# Design review: an antibody Fv against FliS

The target was the flagellar export chaperone FliS from Sporosarcina.

Target sequence: MITVKQAATAYRKMNATSLPPLTAVCQALAAIDEKLDEAHHYLEQSDEQWRDGLLKAQQLIFELMAMTNATSIEGERLLTLYIYANQTLVTSSLKADASGILEVQSIVRSLHADWQHAQKKQVLTPYI

Starting Fv, numbered sequentially along each chain: VH: QVQLQESGPGLVKPSETLSLTCTVSGFSVSDYSWHWVRQAPGKGLEWLGVIGRDGDTYYNTPFTSRLTISVDTSKNQFSLKLSSVTAADTAVYYCARRDFLAFDHWGQGTLVTVSS VL: EIVLTQSPDFQSVTPKEKVTITCRASQSVFNLLHWYQQKPDQSPKLLIKHANKLESGIPSRFSGSGSGTDFTLTINSLEAEDAATYYCQQSLKTPETFGQGTKLEIK

Predicted starting complex, target first:
Amino acid sequence: MITVKQAATAYRKMNATSLPPLTAVCQALAAIDEKLDEAHHYLEQSDEQWRDGLLKAQQLIFELMAMTNATSIEGERLLTLYIYANQTLVTSSLKADASGILEVQSIVRSLHADWQHAQKKQVLTPYI
Amino acid sequence: QVQLQESGPGLVKPSETLSLTCTVSGFSVSDYSWHWVRQAPGKGLEWLGVIGRDGDTYYNTPFTSRLTISVDTSKNQFSLKLSSVTAADTAVYYCARRDFLAFDHWGQGTLVTVSS
Amino acid sequence: EIVLTQSPDFQSVTPKEKVTITCRASQSVFNLLHWYQQKPDQSPKLLIKHANKLESGIPSRFSGSGSGTDFTLTINSLEAEDAATYYCQQSLKTPETFGQGTKLEIK
Repeated sequence: MITVKQAATAYRKMNATSLPPLTAVCQALAAIDEKLDEAHHYLEQSDEQWRDGLLKAQQLIFELMAMTNATSIEGERLLTLYIYANQTLVTSSLKADASGILEVQSIVRSLHADWQHAQKKQVLTPYI
Repeated sequence: QVQLQESGPGLVKPSETLSLTCTVSGFSVSDYSWHWVRQAPGKGLEWLGVIGRDGDTYYNTPFTSRLTISVDTSKNQFSLKLSSVTAADTAVYYCARRDFLAFDHWGQGTLVTVSS
Repeated sequence: EIVLTQSPDFQSVTPKEKVTITCRASQSVFNLLHWYQQKPDQSPKLLIKHANKLESGIPSRFSGSGSGTDFTLTINSLEAEDAATYYCQQSLKTPETFGQGTKLEIK
């Protein structure tokens, strides 16, 4: 559960400047998943639009990286996973290979579930 | 060259507090997360906890009530305190640096024996 | 907690042979799996990070492979100095966990 105090701490750990709320991180993760789903679909149909999907997913990954505070324990893990995800998508783009797209989707879905769980707990305790 | 050196008493009495210090040279203690790992004689490696660059800590579940990890930036050190020790806490204690999520540097280890 | 199970626990091997050690995670750790070597009375030493990235200064006879839940450390031509205990470790989730270790001895 993320309390009001925990949310304030996470905000500082993610960036020293004003940052998007927990909802914006969840939305970015969902958007990446959508772009990868579209890319996977197009790749199966041999439709070159799959490349645009990967590029858009990478753009969103870079945005998540820019929002992440590397000094926190959680931030270090997130950055490492985002770097791995980006490298995997580069390889998938070069090989026209779906397995890397699916692996990055697995990472993104796992993170999305973790952040949704934290967001749900915040809603359940409105006075914290 | 990065070096980590554990120091502290090698013998601690039951119910007392085990206290160790890791001295860091070659890098600032502020630039990395720092970990303690122990190894009971003849046994495997057990992760104890971490202090991050932001000063937050996370302790392995069996130790949450007994373990404290802290940093002293002026001495370029971080330390471990484990309270209420028993014979089960006899082990070699290692300090370690984490970089890109792997433990790339370890201290030499120091044996702490809990005995009357 | 993510449990890492190594196989075998112990292996006695002949020099110059190929040795493989496996590590199985109880859930996916993606590529966040690392391998360490520990010789008797020494600290652990990082060999492989992120499943397959050889650490600087480590002989090229060591390699790592795998992702997700199944990982392998390979020593392609065993040398006498490789007698040690080998550990895998995951860094995806706190608490960080190690495998139980695989001891290699020379015949």

All structures and outcomes here were computed predictions, and none was confirmed by experiment.

## 1. Heavy-chain R53V and D56N, light-chain E96A

Heavy-chain R53 hydrogen-bonded to the target's A70 backbone and lay against its T71, heavy-chain D56 grazed target I73, and light-chain E96 formed a salt bridge with target R77. The candidate was strongly disfavored by the calculation, so the starting design remained the parent. No reliable complex was modelled. Losing the salt bridge may have mattered, but no swap was tested alone.

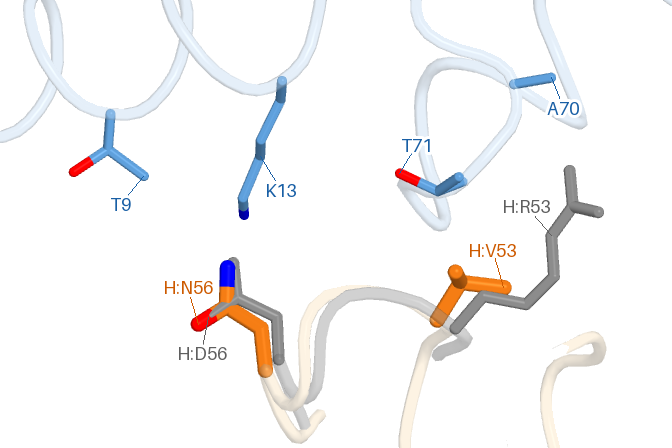
Heavy-chain R53V and D56N overlaid on the parent's pose near target A70 and T71, with old side chains gray, new ones orange and target residues blue. Here and below, any dashes link polar atoms that lie close in one sampled model; the text goes by what most predictions agree on, which may be fewer bonds.

## 2. Light-chain F30Y

Light-chain F30 rested against target I107. Tyrosine left predicted binding essentially unchanged and was not kept. Its ring still met target I107 and also reached S106, an addition that apparently contributed little.

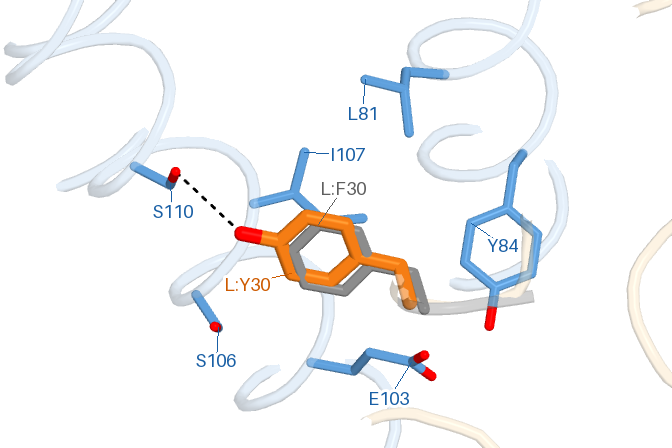
Light-chain F30Y beside target S106 and I107.

## 3. Light-chain F30D

The same ring on target I107 was next exchanged for aspartate. This candidate underperformed badly in silico and was dropped. It could not be placed on the target with confidence. A carboxylate is costly to strip of water and probably made a poor neighbor for isoleucine.

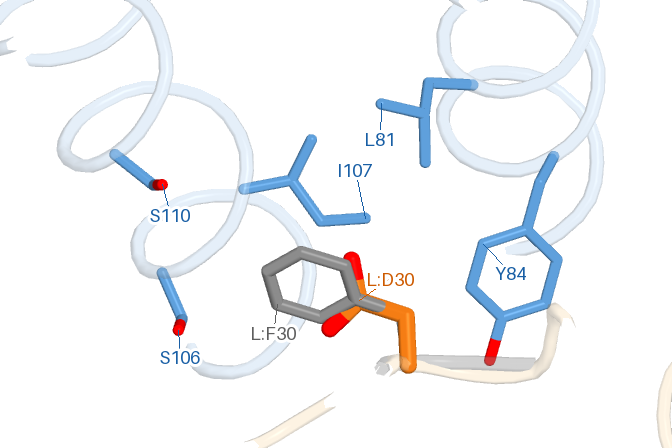
Light-chain F30D overlaid on the parent's pose near target S106, I107 and S110.

## 4. Light-chain N31F

Light-chain N31 lay against target Y84. The swap was predicted to improve binding, and the candidate became the parent. F31 contacted target L81, Y84 and I107, while heavy-chain S33 gained a hydrogen bond to target E76. The phenyl ring likely covered this hydrophobic patch more fully than a small polar amide could.

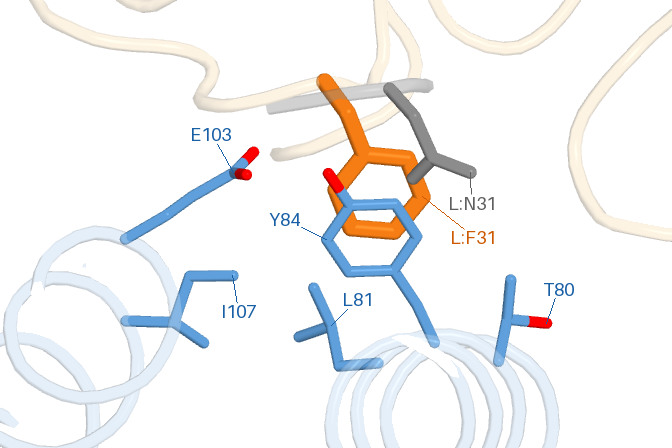
Light-chain N31F with target L81, Y84 and I107.

## 5. Light-chain H50E

Light-chain H50 only brushed target T80. Glutamate was disfavored by the calculation and discarded. E50 made no stable target contact, heavy-chain L101 left target E76 and R77, and light-chain F31 left target I107. Heavy-chain R53 gained a salt bridge to target E76 and light-chain L92 reached target L81, but the shift apparently cost more than it returned.

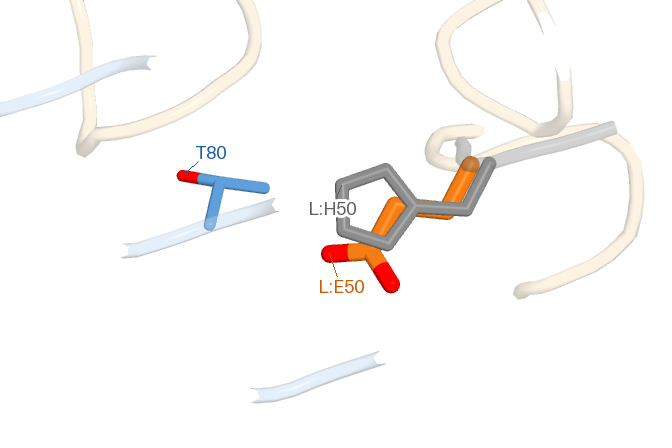
Light-chain H50E beside target T80.

## 6. Light-chain F31W

Light-chain F31 spanned target L81, Y84 and I107. Tryptophan was predicted to impair binding severely, so phenylalanine stayed. W31 touched the same residues, but light-chain L32 lost target L81, and heavy-chain S33 lost its bond to target E76. The larger ring may have pushed the surrounding interface out of fit.

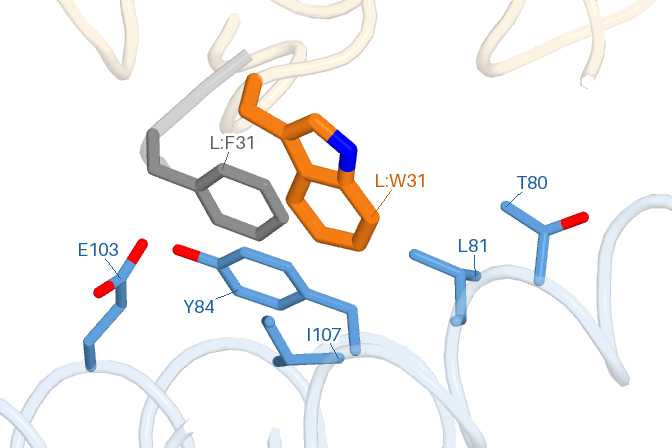
Light-chain F31W with target L81, Y84 and I107.

## 7. Heavy-chain L101V

In CDR-H3, heavy-chain L101 sat against target E76, R77 and T80. Valine underperformed in silico and was set aside. Probably too short, it held no lasting target contact. Target E76 lost its bonds to heavy-chain S33 and R98 and paired with heavy-chain R53 instead, while light-chain F31 slipped off target I107.

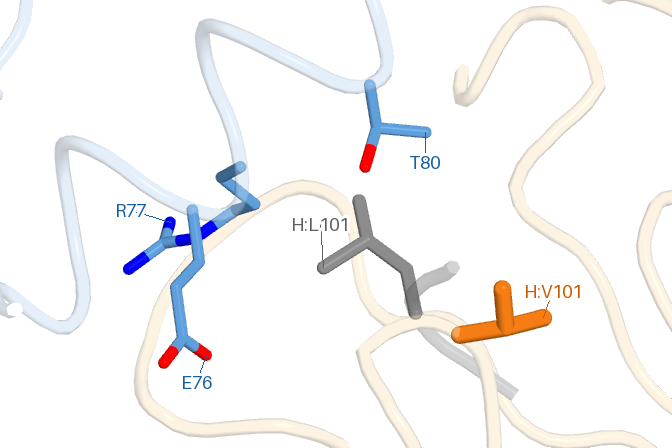
Heavy-chain L101V with target E76, R77 and T80.

## 8. Heavy-chain R53L and D56K, light-chain S91G

Heavy-chain R53 touched target T71 and shared a backbone hydrogen bond with it, heavy-chain D56 skimmed target I73, and the light-chain S91 backbone bonded to target R77. The calculation strongly disfavored the combination, and the parent stood. With no trustworthy pose, the contacts could not explain the result or implicate any one swap.

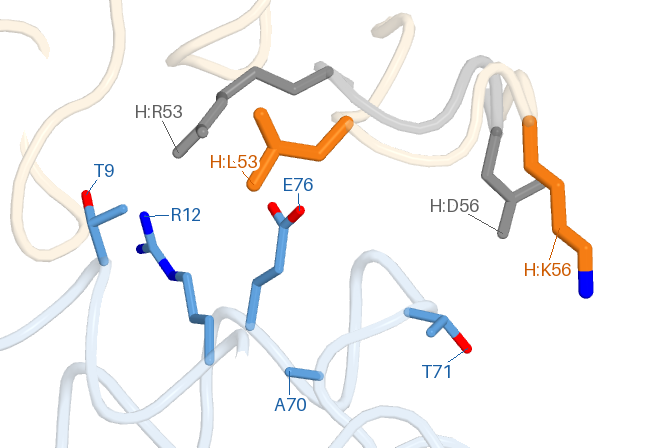
Heavy-chain R53L and D56K near target A70, T71 and E76.

## 9. Light-chain F31I

Isoleucine replaced the light-chain ring that covered target L81, Y84 and I107. The swap was predicted to impair binding and was not adopted. I31 reached only target Y84, suggesting that hydrophobicity without the ring's reach was insufficient. Heavy-chain Y58 picked up target I73, but hydrogen bonds from heavy-chain S33 to target E76 and from light-chain T94 to target R77 disappeared.

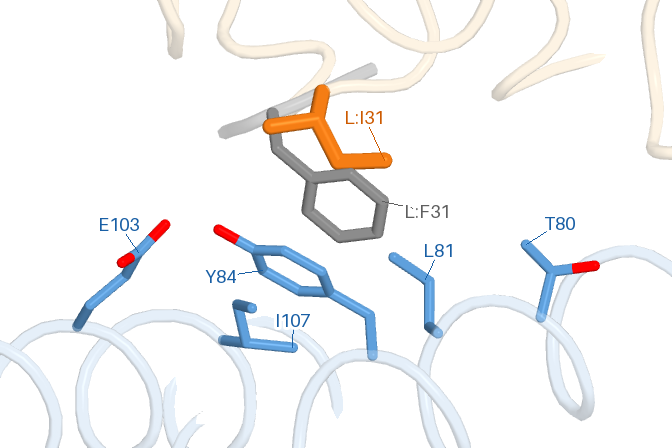
Light-chain F31I with target L81, Y84 and I107.

## 10. Heavy-chain G52W

Heavy-chain G52 made glancing contact with target T71 and I73. The candidate underperformed by a wide margin in silico and was abandoned. No dependable binding geometry emerged. There was probably no room for an indole where CDR-H2 approached the target.

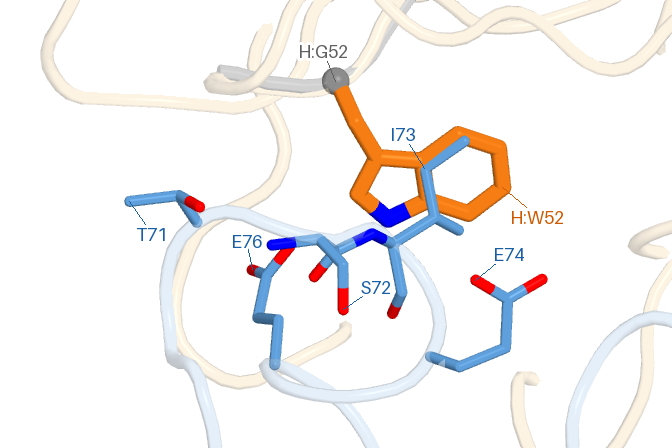
Heavy-chain G52W overlaid on the parent's pose near target T71, S72 and I73.

## 11. Heavy-chain R53V and D99I, light-chain L92Y

Heavy-chain R53 held target T71 through packing and a backbone hydrogen bond, heavy-chain D99 scarcely reached target E76, and the light-chain L92 backbone bonded to target R77. Together the swaps were predicted to impair binding greatly, and none was kept.

Light-chain Y92 retained its backbone bond, met target L81 and hydrogen-bonded to target S110. On the heavy chain, V53 still touched target T71 but without the bond, I99 made no consistent contact, and S33 released target E76. These losses may have outweighed the gains, though the effects could not be separated.

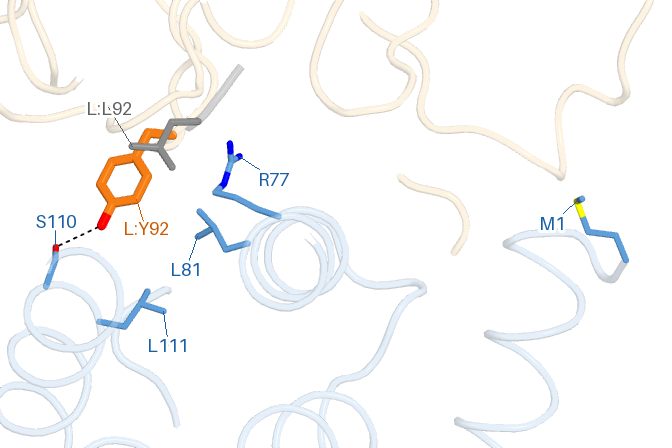
Light-chain L92Y with target R77, L81 and S110.

## 12. Heavy-chain D54N

Heavy-chain D54 formed a salt bridge with target K13, lay against target T71 and S72, and shared a backbone hydrogen bond with T71. Asparagine was favored by the calculation and entered the parent.

N54 kept everything except the salt bridge. Heavy-chain D56 now settled against target S72 and I73 and bonded to the I73 backbone, while light-chain T94 lost its bond to target R77. Removing one of two nearby negative charges may have let CDR-H2 seat more closely.

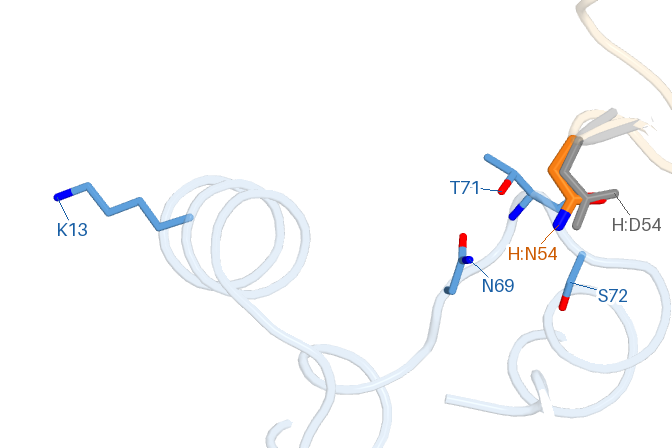
Heavy-chain D54N with target K13, T71 and S72.

## 13. Light-chain F30Y

In this parent, light-chain F30 contacted target S106, I107 and S110. Tyrosine underperformed in silico and was left out. It gained a hydrogen bond to the target's S106 backbone but lost S110. The previously neutral swap may have carried a cost because phenylalanine now had broader packing to give up.

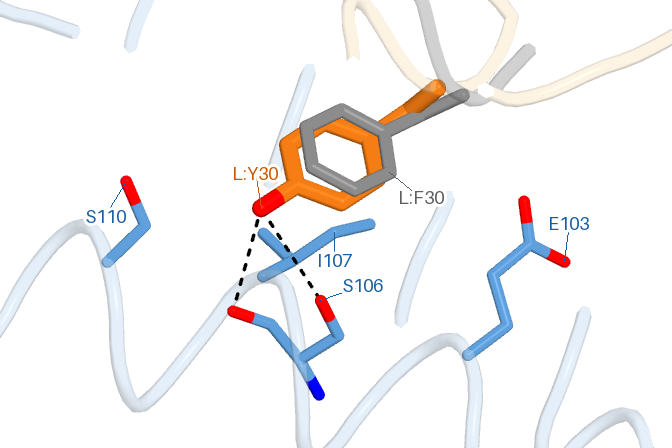
Light-chain F30Y with target S106, I107 and S110.

## 14. Light-chain T94E

Light-chain T94 sat at the fringe of target I73, E74 and R77. The calculation showed no real preference for glutamate, and the parent was retained. E94 formed a salt bridge with target R77, a gain plausibly cancelled by repulsion from target E74 and by light-chain L32 losing target L81.

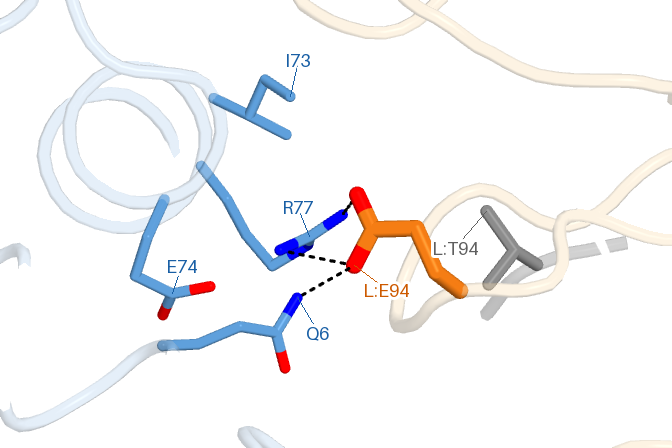
Light-chain T94E with target I73, E74 and R77.

## 15. Heavy-chain R53K, light-chain F30H and T94S

Heavy-chain R53 bonded to the target's A70 and T71 backbones and lay against T71. Light-chain F30 covered target S106, I107 and S110, and light-chain T94 grazed target I73, E74 and R77. The candidate outperformed the parent in silico, and all three swaps were carried forward.

Heavy-chain K53 kept only the target T71 interactions, light-chain H30 kept only target I107, and light-chain S94 hydrogen-bonded to target R77. That restored bond may have helped, but no swap could be credited individually.

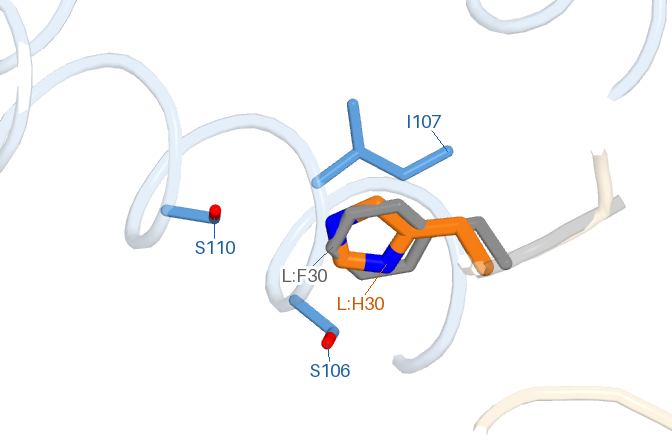
Light-chain F30H with target S106, I107 and S110.

## 16. Light-chain F31N

Light-chain F31, still on target L81, Y84 and I107, was returned to asparagine. The reversion was strongly disfavored by the calculation and rejected. N31 touched only target Y84, and light-chain L92 lost target L81, supporting the inference that the phenyl ring anchored this patch.

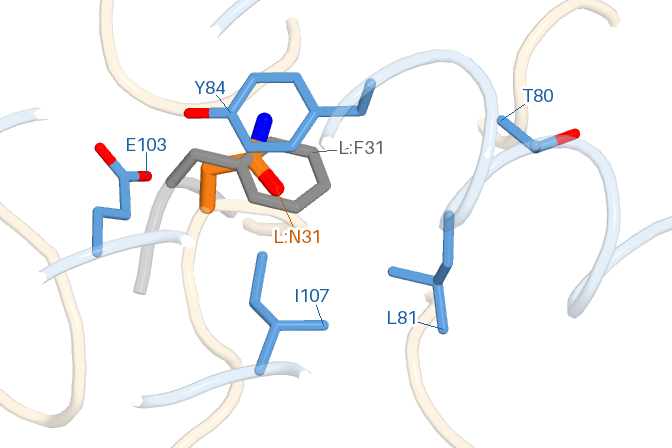
Light-chain F31N with target L81, Y84 and I107.

## The final design

Candidate 15 was the best overall and far outperformed the starting design in silico. It carried heavy-chain R53K and D54N with light-chain F30H, N31F and T94S, and its interface was modelled with confidence.

Final sequence: VH: QVQLQESGPGLVKPSETLSLTCTVSGFSVSDYSWHWVRQAPGKGLEWLGVIGKNGDTYYNTPFTSRLTISVDTSKNQFSLKLSSVTAADTAVYYCARRDFLAFDHWGQGTLVTVSS VL: EIVLTQSPDFQSVTPKEKVTITCRASQSVHFLLHWYQQKPDQSPKLLIKHANKLESGIPSRFSGSGSGTDFTLTINSLEAEDAATYYCQQSLKSPETFGQGTKLEIK

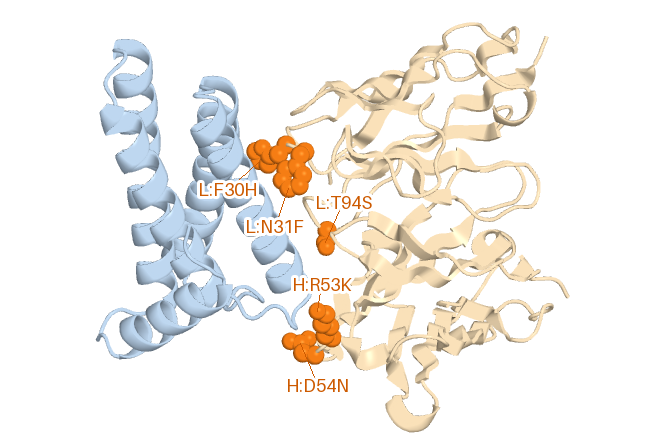
The final complex, with the target pale blue, the Fv pale orange and side chains that differ from the start as orange spheres.

## What the predictions favored

The clearest preference was for phenylalanine at light-chain 31, across the helical patch of target L81, Y84 and I107. Asparagine and isoleucine covered less, and tryptophan appeared too bulky. At light-chain 30, the predictions accepted a ring against target I107 and rejected aspartate, while tyrosine was neutral at best.

Target R77 was held by the light-chain S91 and L92 backbones and a small hydroxyl residue at light-chain 94, where glutamate brought no net gain. Target E76 paired with heavy-chain S33 and R98, and heavy-chain 101 seemed to need leucine's reach to meet target E76, R77 and T80.

Along target T71 to I73, the predictions favored neutral asparagine at heavy-chain 54, with backbone bonds from heavy-chain 53 and 54 and packing from heavy-chain V50 and D56. They argued against great bulk at heavy-chain 52 and glutamate at light-chain 50, even though the original residues there hardly touched the target.